Refining a minibinder against a phage nucleotide kinase

The target is a nucleotide kinase, or possibly one domain of it, from the tailed phages known as Caudoviricetes. The site is a mostly helical surface that mixes hydrophobic and charged side chains.

Here is the target: MDTKQFLEGQAKIEDERLQNLKESIIDTSIKLMNTPNIDFKNQSVYLNKLGEDIFILEHEYGKETEITIPDHYSGAVDVISFIEKNSEYSDFNACLIFNIIKYTTRLGRKDEEVKEISKIKNYYLRLKNHIVVGNSLG

Here is the 69-residue starting binder: QFTIEELKEKAIKLLAYSLSKDGISEKLLEEVIKKLKKIFESGFYEPMLIDFIDDYADDDDEEIKKILQ

Folding the sequences together gives this model.
């Protein structure tokens, strides 16, 4: 096996791994979206699985960040915060999940994979916090 | 220029195309599109919808450009 064949084989294996991870994220997102708000057990299972997949995505395909800068930039009205204030609880969750799906489909299309992964992570963290707070308030 | 209903239709087409191009199964694609349509029936999403579509504005994919016309 020459060096070119070896490198091509490694690139194919990594491409297959990314595709499988993308399908897992999308499948889990759909399952979470289909989970009734009162089904806390399955909600937690799918939320945890989604978090694990996004962690793997960030670790394997993203750059590690030395410092996590808060996503709440104060210079303008945050569209997500506006929608949160004006939406029903389950509708807001669905919006966050669709953004996770959208940015997952955009992975590998442009040279800005790190930015796309960061967006997926940020939408997931907003979703997780919204579900946790909503469940705590009953 | 575009009405809210035209923006919804464009968002559905953009997501459907993106999922199909990534090789996502037909079953999963149908579930995603069905859920997106149901959420749009609630009618609250104009600012999110505009942001959704704007992410595709600079895409050089010919099918995406056609959807955004």
């Amino acid at each position: 096996m020459d060096t070119k064949q070896f490198l091509e084989g490694q690139a194919k294996i990594e491409d297959e791994r990314l595709q499988n991870l993308k399908e897992s994220i999308i499948d889990t997102s759909i399952k979470l979206m289909n989970t009734p708000n009162i089904d806390f057990k399955n909600q937690s299972v799918y939320l945890n699985k989604l978090g694990e997949d996004i962690f793997i995505l960030e670790h394997e395909y993203g750059k590690e960040t030395e410092i996590t800068i808060p996503d709440h930039y104060s210079g303008a009205v945050d569209v997500i915060s506006f929608i949160e204030k004006n939406s029903e609880y389950s509708d807001f969750n669905a919006c966050l999940i669709f953004n996770i799906i959208k940015y997952t489909t955009r992975l590998g299309r442009k040279d800005e994979e790190v930015k796309e992964i960061s967006k997926i992570k940020n939408y997931y963290l907003r979703l997780k916090n919204h579900i946790v707070v909503g469940n705590s308030l009953g | 220029q575009f009405t809210i209903e035209e923006l919804k239709e464009k968002a559905i087409k953009l997501l459907a195309y993106s999922l199909s191009k990534d090789g996502i199964s037909e079953k999963l694609l149908e579930e995603v599109i069905k859920k997106l349509k149901k959420i749009f029936e609630s009618g609250f999403y104009e600012p999110m919808l505009i942001d959704f579509i704007d992410d595709y504005a600079d895409d050089d994919d010919e099918e995406i450009k056609k959807i955004l016309q």

All structures and outcomes here are model predictions, so experiments might tell a different story. Each round mutates the template, meaning the best design so far. Mutated residues always belong to the binder, and the residues they touch belong to the target.

Round 1 combines L28F, Y45Q and F52Y. In the template, L28 rests on target D27 and I30, Y45 on C95, and F52 on K102, with a backbone hydrogen bond as well. The variant underperforms in silico and has no reliable predicted placement, so contacts cannot tell us which mutation is responsible.

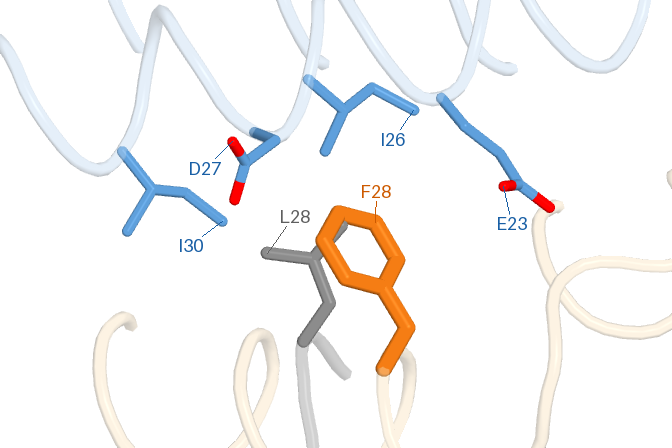
L28F near target I26, D27 and I30, with the old side chain gray, the new one orange and target residues blue. Here and below, any dashes link polar atoms that lie close in one sampled model; the text counts only contacts that most of the models share.

Round 2 pairs L19E in helix 1 with M48F in helix 3. L19 touches target T105, while M48 lies against I80, I83 and C95. This pair also underperforms, and its binding arrangement is uncertain. Putting a charge at a packing position may be the cost.

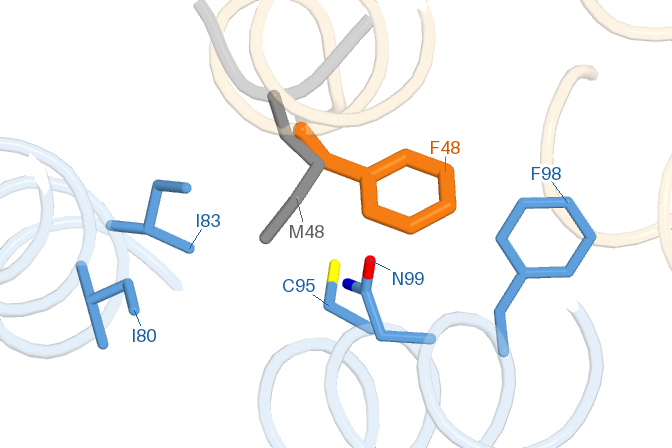
M48F among target I80, I83, C95 and F98.

Round 3 makes F52L alone, at the ring lying against target K102. It underperforms the template, with no dependable placement. Leucine is still hydrophobic, which suggests that the ring's size or flat face matters.

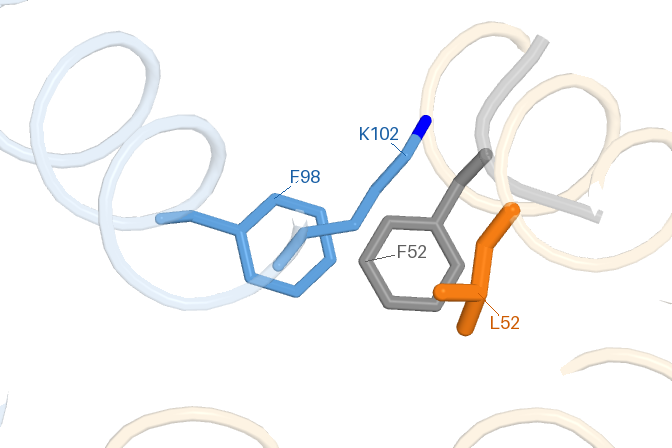
F52L beside target F98 and K102.

Round 4 brings D22S, P47E and M48F. D22 forms a salt bridge with target K22 and a backbone hydrogen bond to Q19, P47 touches F82, and M48 meets I80, I83 and C95. This design outperforms the start by a wide margin in silico and becomes the template. S22 keeps the Q19 bond and adds contact with T105, F48 sits on C95, and E47 has no steady partner. Binder S25 also gains a backbone bond to E23, and F52 reaches F98. The fit seems to improve at both ends of the site, though no single mutation can take the credit. Since M48F is tolerated here, L19E becomes the likelier problem in round 2.

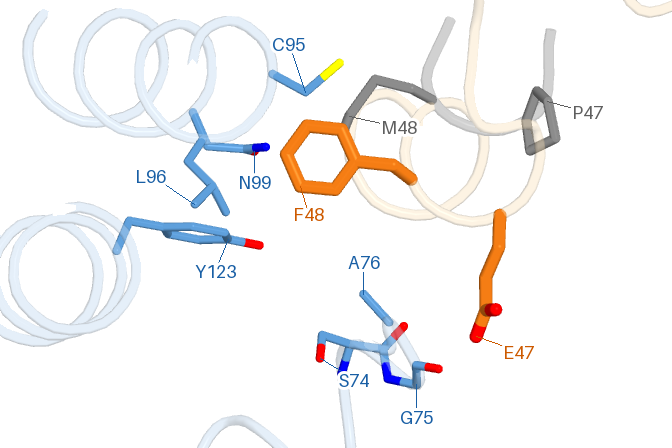
M48F and P47E, with target A76, C95, L96 and N99.

Round 5 tries G23Y and S25K in the first loop, with D51S in helix 3. S25 has its backbone bond to target E23, while the other two only graze the target. The result underperforms heavily. None of the new residues makes much contact, the E23 bond disappears, and binder L28 leaves I26, suggesting a disturbed loop.

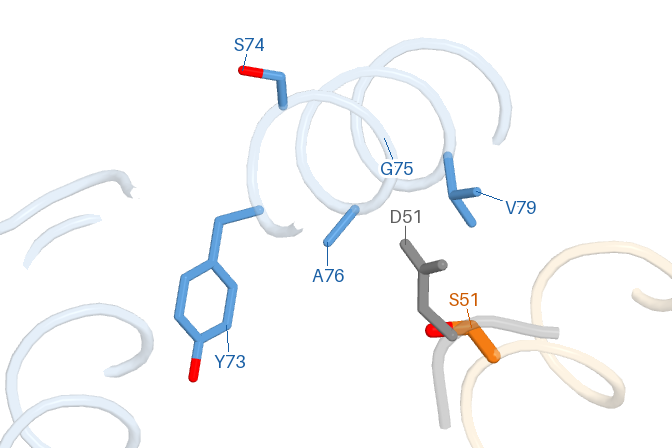
D51S near target G75, A76 and V79.

Round 6 is L15F, enlarging a helix 1 residue that touches target F98 and K102. It strongly underperforms. The ring adds I101, but binder V32 loses that same partner, K35 loses F98, and S25 loses its E23 bond. Despite some gains elsewhere, the extra bulk probably displaces its neighbours.

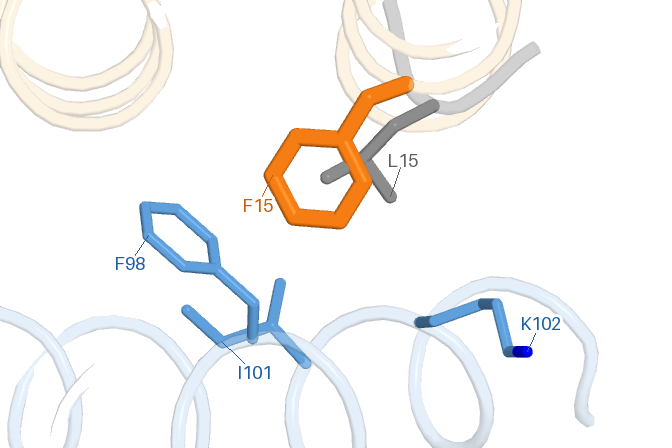
L15F against target F98, I101 and K102.

Round 7 combines L15G, F48Y and Y56W. L15 contacts target F98 and K102, F48 contacts C95, and Y56 contacts K102. The combination underperforms severely and cannot be placed with confidence. Glycine removes packing and tends to weaken helices, although either larger ring could contribute.

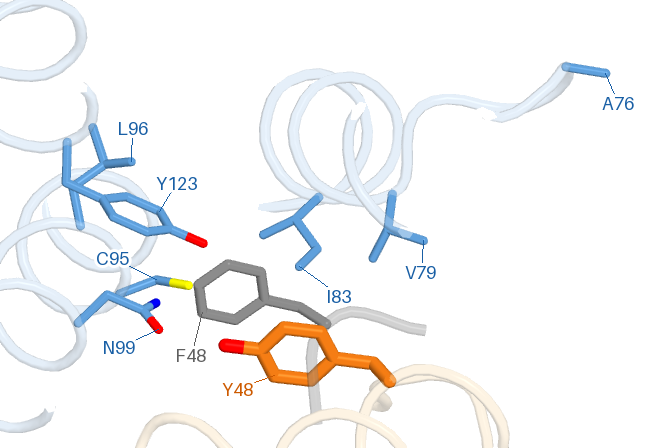
F48Y among target V79, I83, C95 and N99.

Round 8 introduces K35L and F44L. K35 lies along target M33 and F98 and hydrogen-bonds to N34, while F44 touches C95. In silico, this underperforms by a long way. L35 meets I30 and M33 but cannot make the hydrogen bond, and L44 shifts to N86 and S87. Binder D59 also loses its salt bridge to R106, so the pair may unsettle the wider interface.

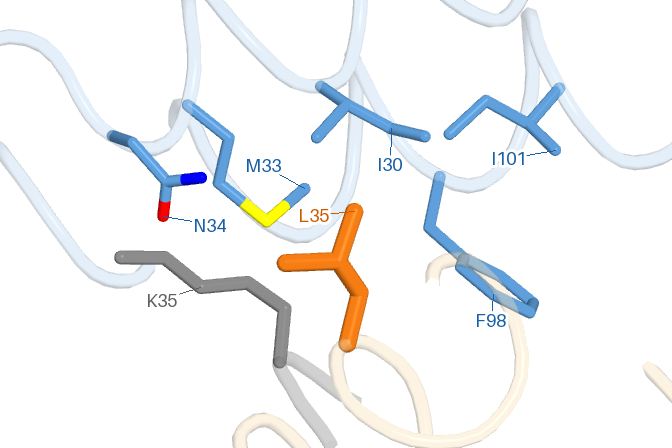
K35L near target I30, M33, N34 and F98.

Round 9 makes S22A, where serine touches target T105 and bonds through the backbone to Q19. Alanine outperforms serine and is carried forward. Both contacts persist, and binder G23 adds a backbone bond to Q19. The hydroxyl appears unnecessary, and a small, helix-favoring residue may seat this end of helix 1 better.

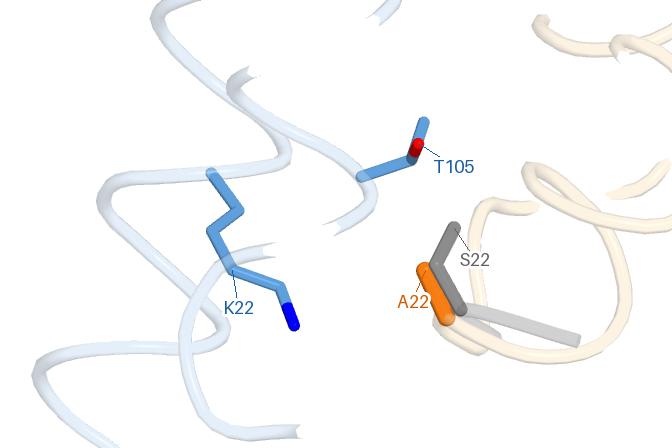
S22A beside target K22 and T105.

Round 10 tests V32M, F48Y and F52E. V32 sits against target I30 and I101, F48 against C95 and F98, and F52 against F98 and K102. The trio greatly underperforms, leaving no trustworthy arrangement to inspect. Glutamate might pair with K102, but it probably cannot replace a ring against F98, and the other mutations may add crowding.

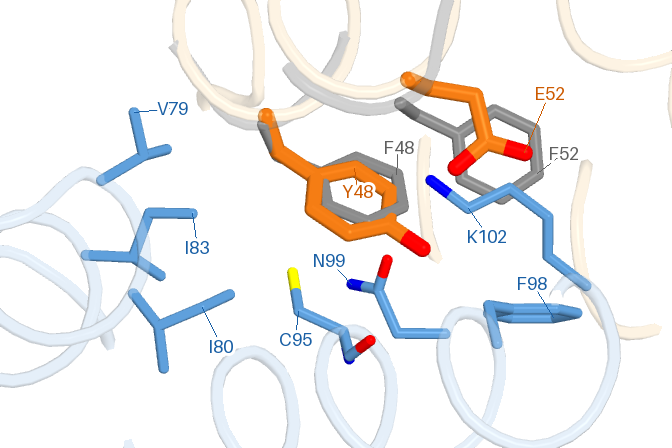
F48Y and F52E, with target C95, F98 and K102.

Round 11 is I24K, at a loop residue resting on target E23 and I26. It underperforms sharply. Lysine does form salt bridges with E23 and D27, but binder L19 and A22 come away from T105, and A22 loses its Q19 bond. The new charge pairs seem to come at the expense of seating helix 1.

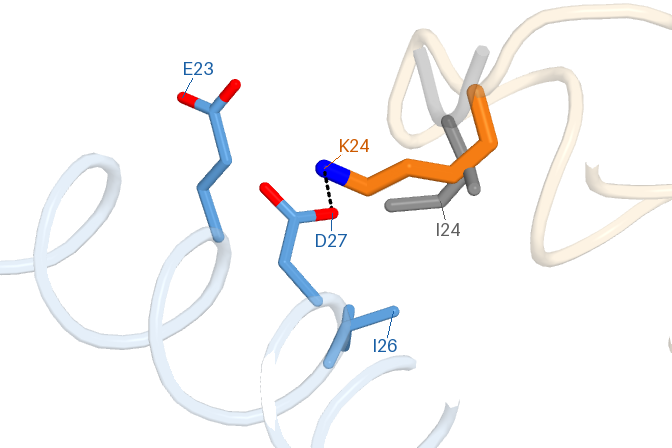
I24K with target E23, I26 and D27.

Round 12 makes S25Y, where serine now hydrogen-bonds to target E23 through both backbone and side chain. Tyrosine underperforms by a large margin. It finds no stable partner, binder G23 loses Q19, and L28 loses I26 and D27. The small serine likely pins this loop in place.

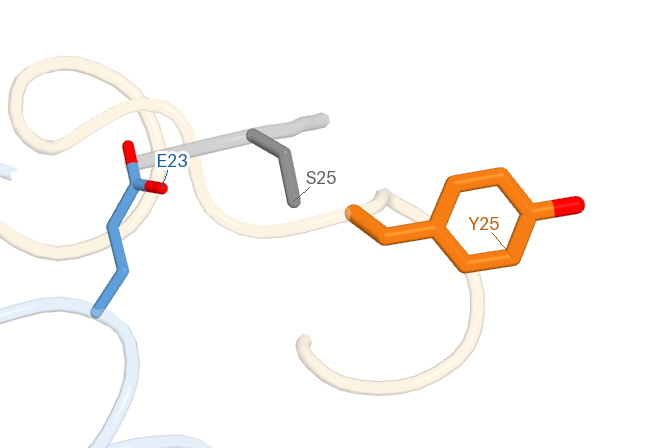
S25Y beside target E23.

Round 13 pairs L36M with Y45L. L36, in helix 2, touches target F98, and Y45, in the following loop, touches D91 and C95. The pair outperforms the template in silico, and both mutations are kept. M36 stays on F98, while L45 has no lasting contact. Binder I39 regains F98, D55 adds a salt bridge to R106, and L15 leaves F98. Repacking around that target ring may help, but we cannot separate the two mutations.

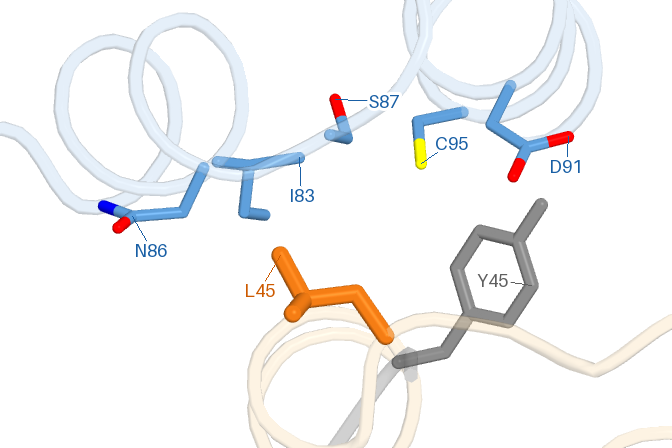
Y45L near target N86, D91 and C95.

Round 14 combines M36K, F44R and L45N. M36 meets target F98, F44 covers D91, A94 and C95, and L45 has no regular partner. This variant underperforms markedly, and its position on the target is unresolved. Replacing three hydrophobic residues with polar ones plausibly disrupts the interface or the binder's own packing.

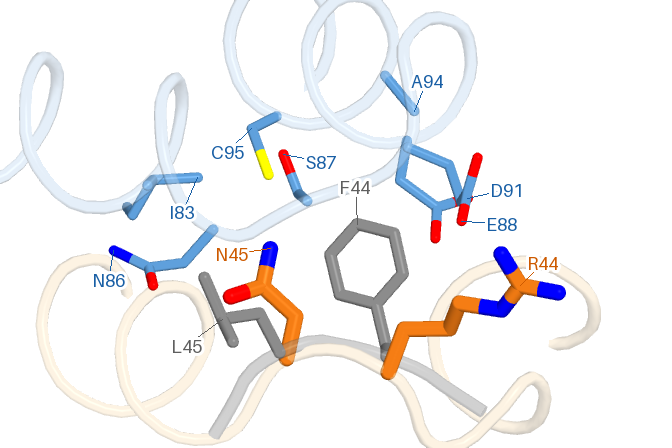
F44R and L45N, with target D91, A94 and C95.

Round 15 tries D51F, where aspartate touches target V79. The two designs perform about equally, so the template stays. The ring reaches both V79 and I80, but the added contact brings no clear predicted benefit.

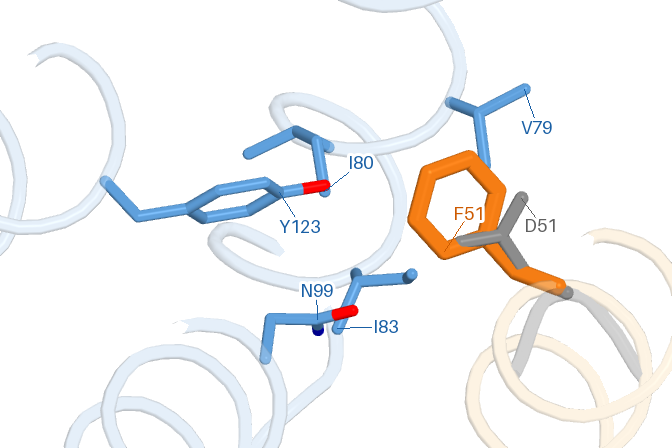
D51F near target V79, I80 and I83.

Round 16 brings L19E, F44Y and F48E. L19 leans on target T105, F44 on D91, A94 and C95, and F48 on C95 and F98. Together they underperform drastically, with no credible placement. Burying two carboxylates where hydrophobic residues sat is a likely penalty.

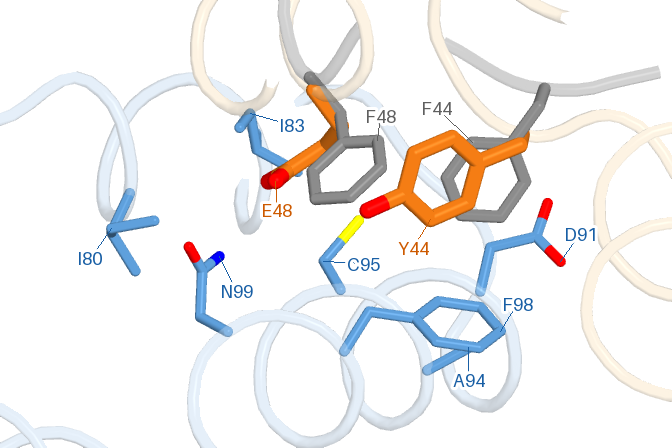
F48E and F44Y, with target D91, A94, C95 and F98.

Round 17 pairs L28P with F48I. L28 lies across target E23, I26 and D27, and F48 against C95 and F98. The variant substantially underperforms, and its contacts cannot be reliably read. Proline may distort helix 2, and branched isoleucine may fill the ring's space poorly.

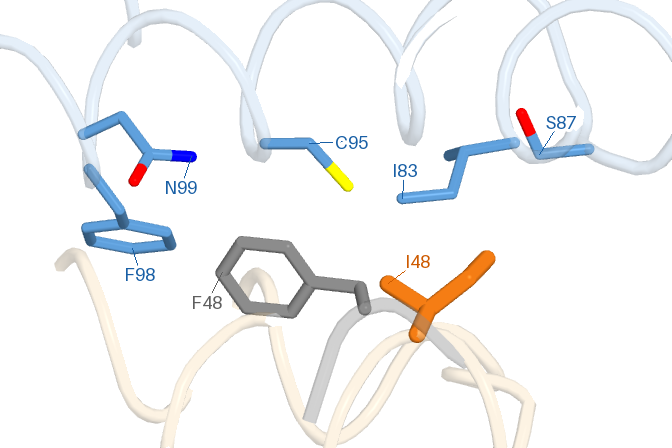
F48I among target I83, C95 and F98.

Round 18 makes E47D, shortening a side chain that now touches target F82. Performance is essentially unchanged, and the template keeps glutamate. Aspartate holds no consistent contact, suggesting that touching F82 contributes little.

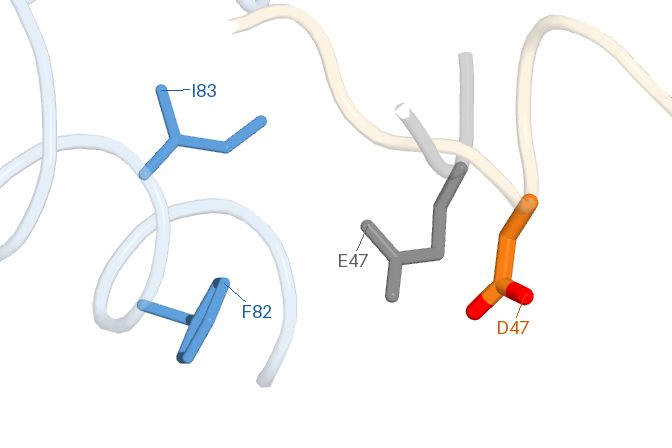
E47D near target F82 and I83.

Round 19 makes E47L at that same contact with target F82. It comes out roughly level in silico and is not adopted. Leucine reaches V79, F82 and I83, and the contacts do not explain why this fails to help.

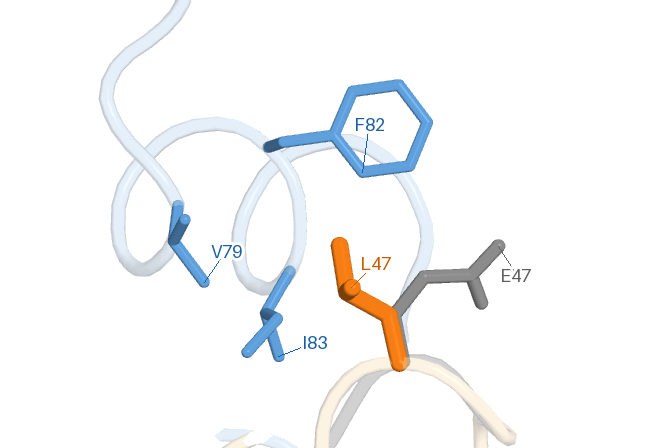
E47L beside target V79, F82 and I83.

The best design is therefore the round 13 template, which far outperforms the start in silico and has a confidently predicted interface. Relative to the start, it carries D22A, L36M, Y45L, P47E and M48F.

Here is its sequence: QFTIEELKEKAIKLLAYSLSKAGISEKLLEEVIKKMKKIFESGFLEEFLIDFIDDYADDDDEEIKKILQ

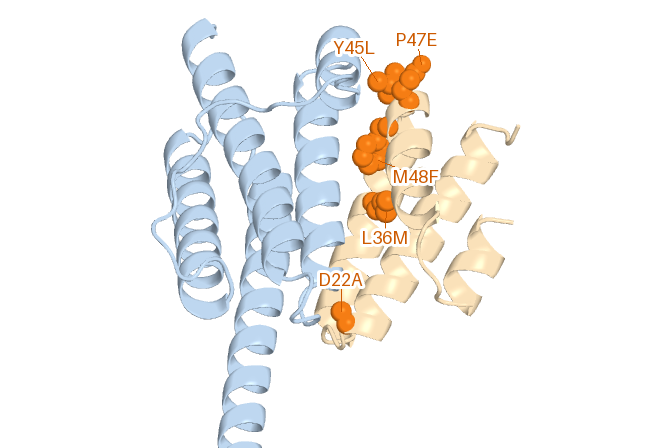
The final complex, with the target pale blue, the binder pale orange and side chains changed from the start as orange spheres.

So what does this target want? The predictions favor a hydrophobic face around target C95, F98 and I101, supplied by binder V32, M36, I39, F44, F48 and F52. Single mutations support phenylalanine over leucine at 52, but leucine over phenylalanine at nearby 15. The case for phenylalanine at 44 and 48 rests on combined mutations.

Around target Q19, E23, I26 and T105, they favor a compact turn, with alanine at binder position 22, hydrophobic I24 and hydrogen-bonding S25, flanked by L19 and L28. Binder K35 bonds to N34, and D55 pairs with K102 and R106, though neither is tested alone. Positions 47 and 51 accept acidic or hydrophobic residues with little effect. The predictions argue against charges at the hydrophobic anchors, bulky residues in the first loop, and probably glycine or proline within the contacting helices.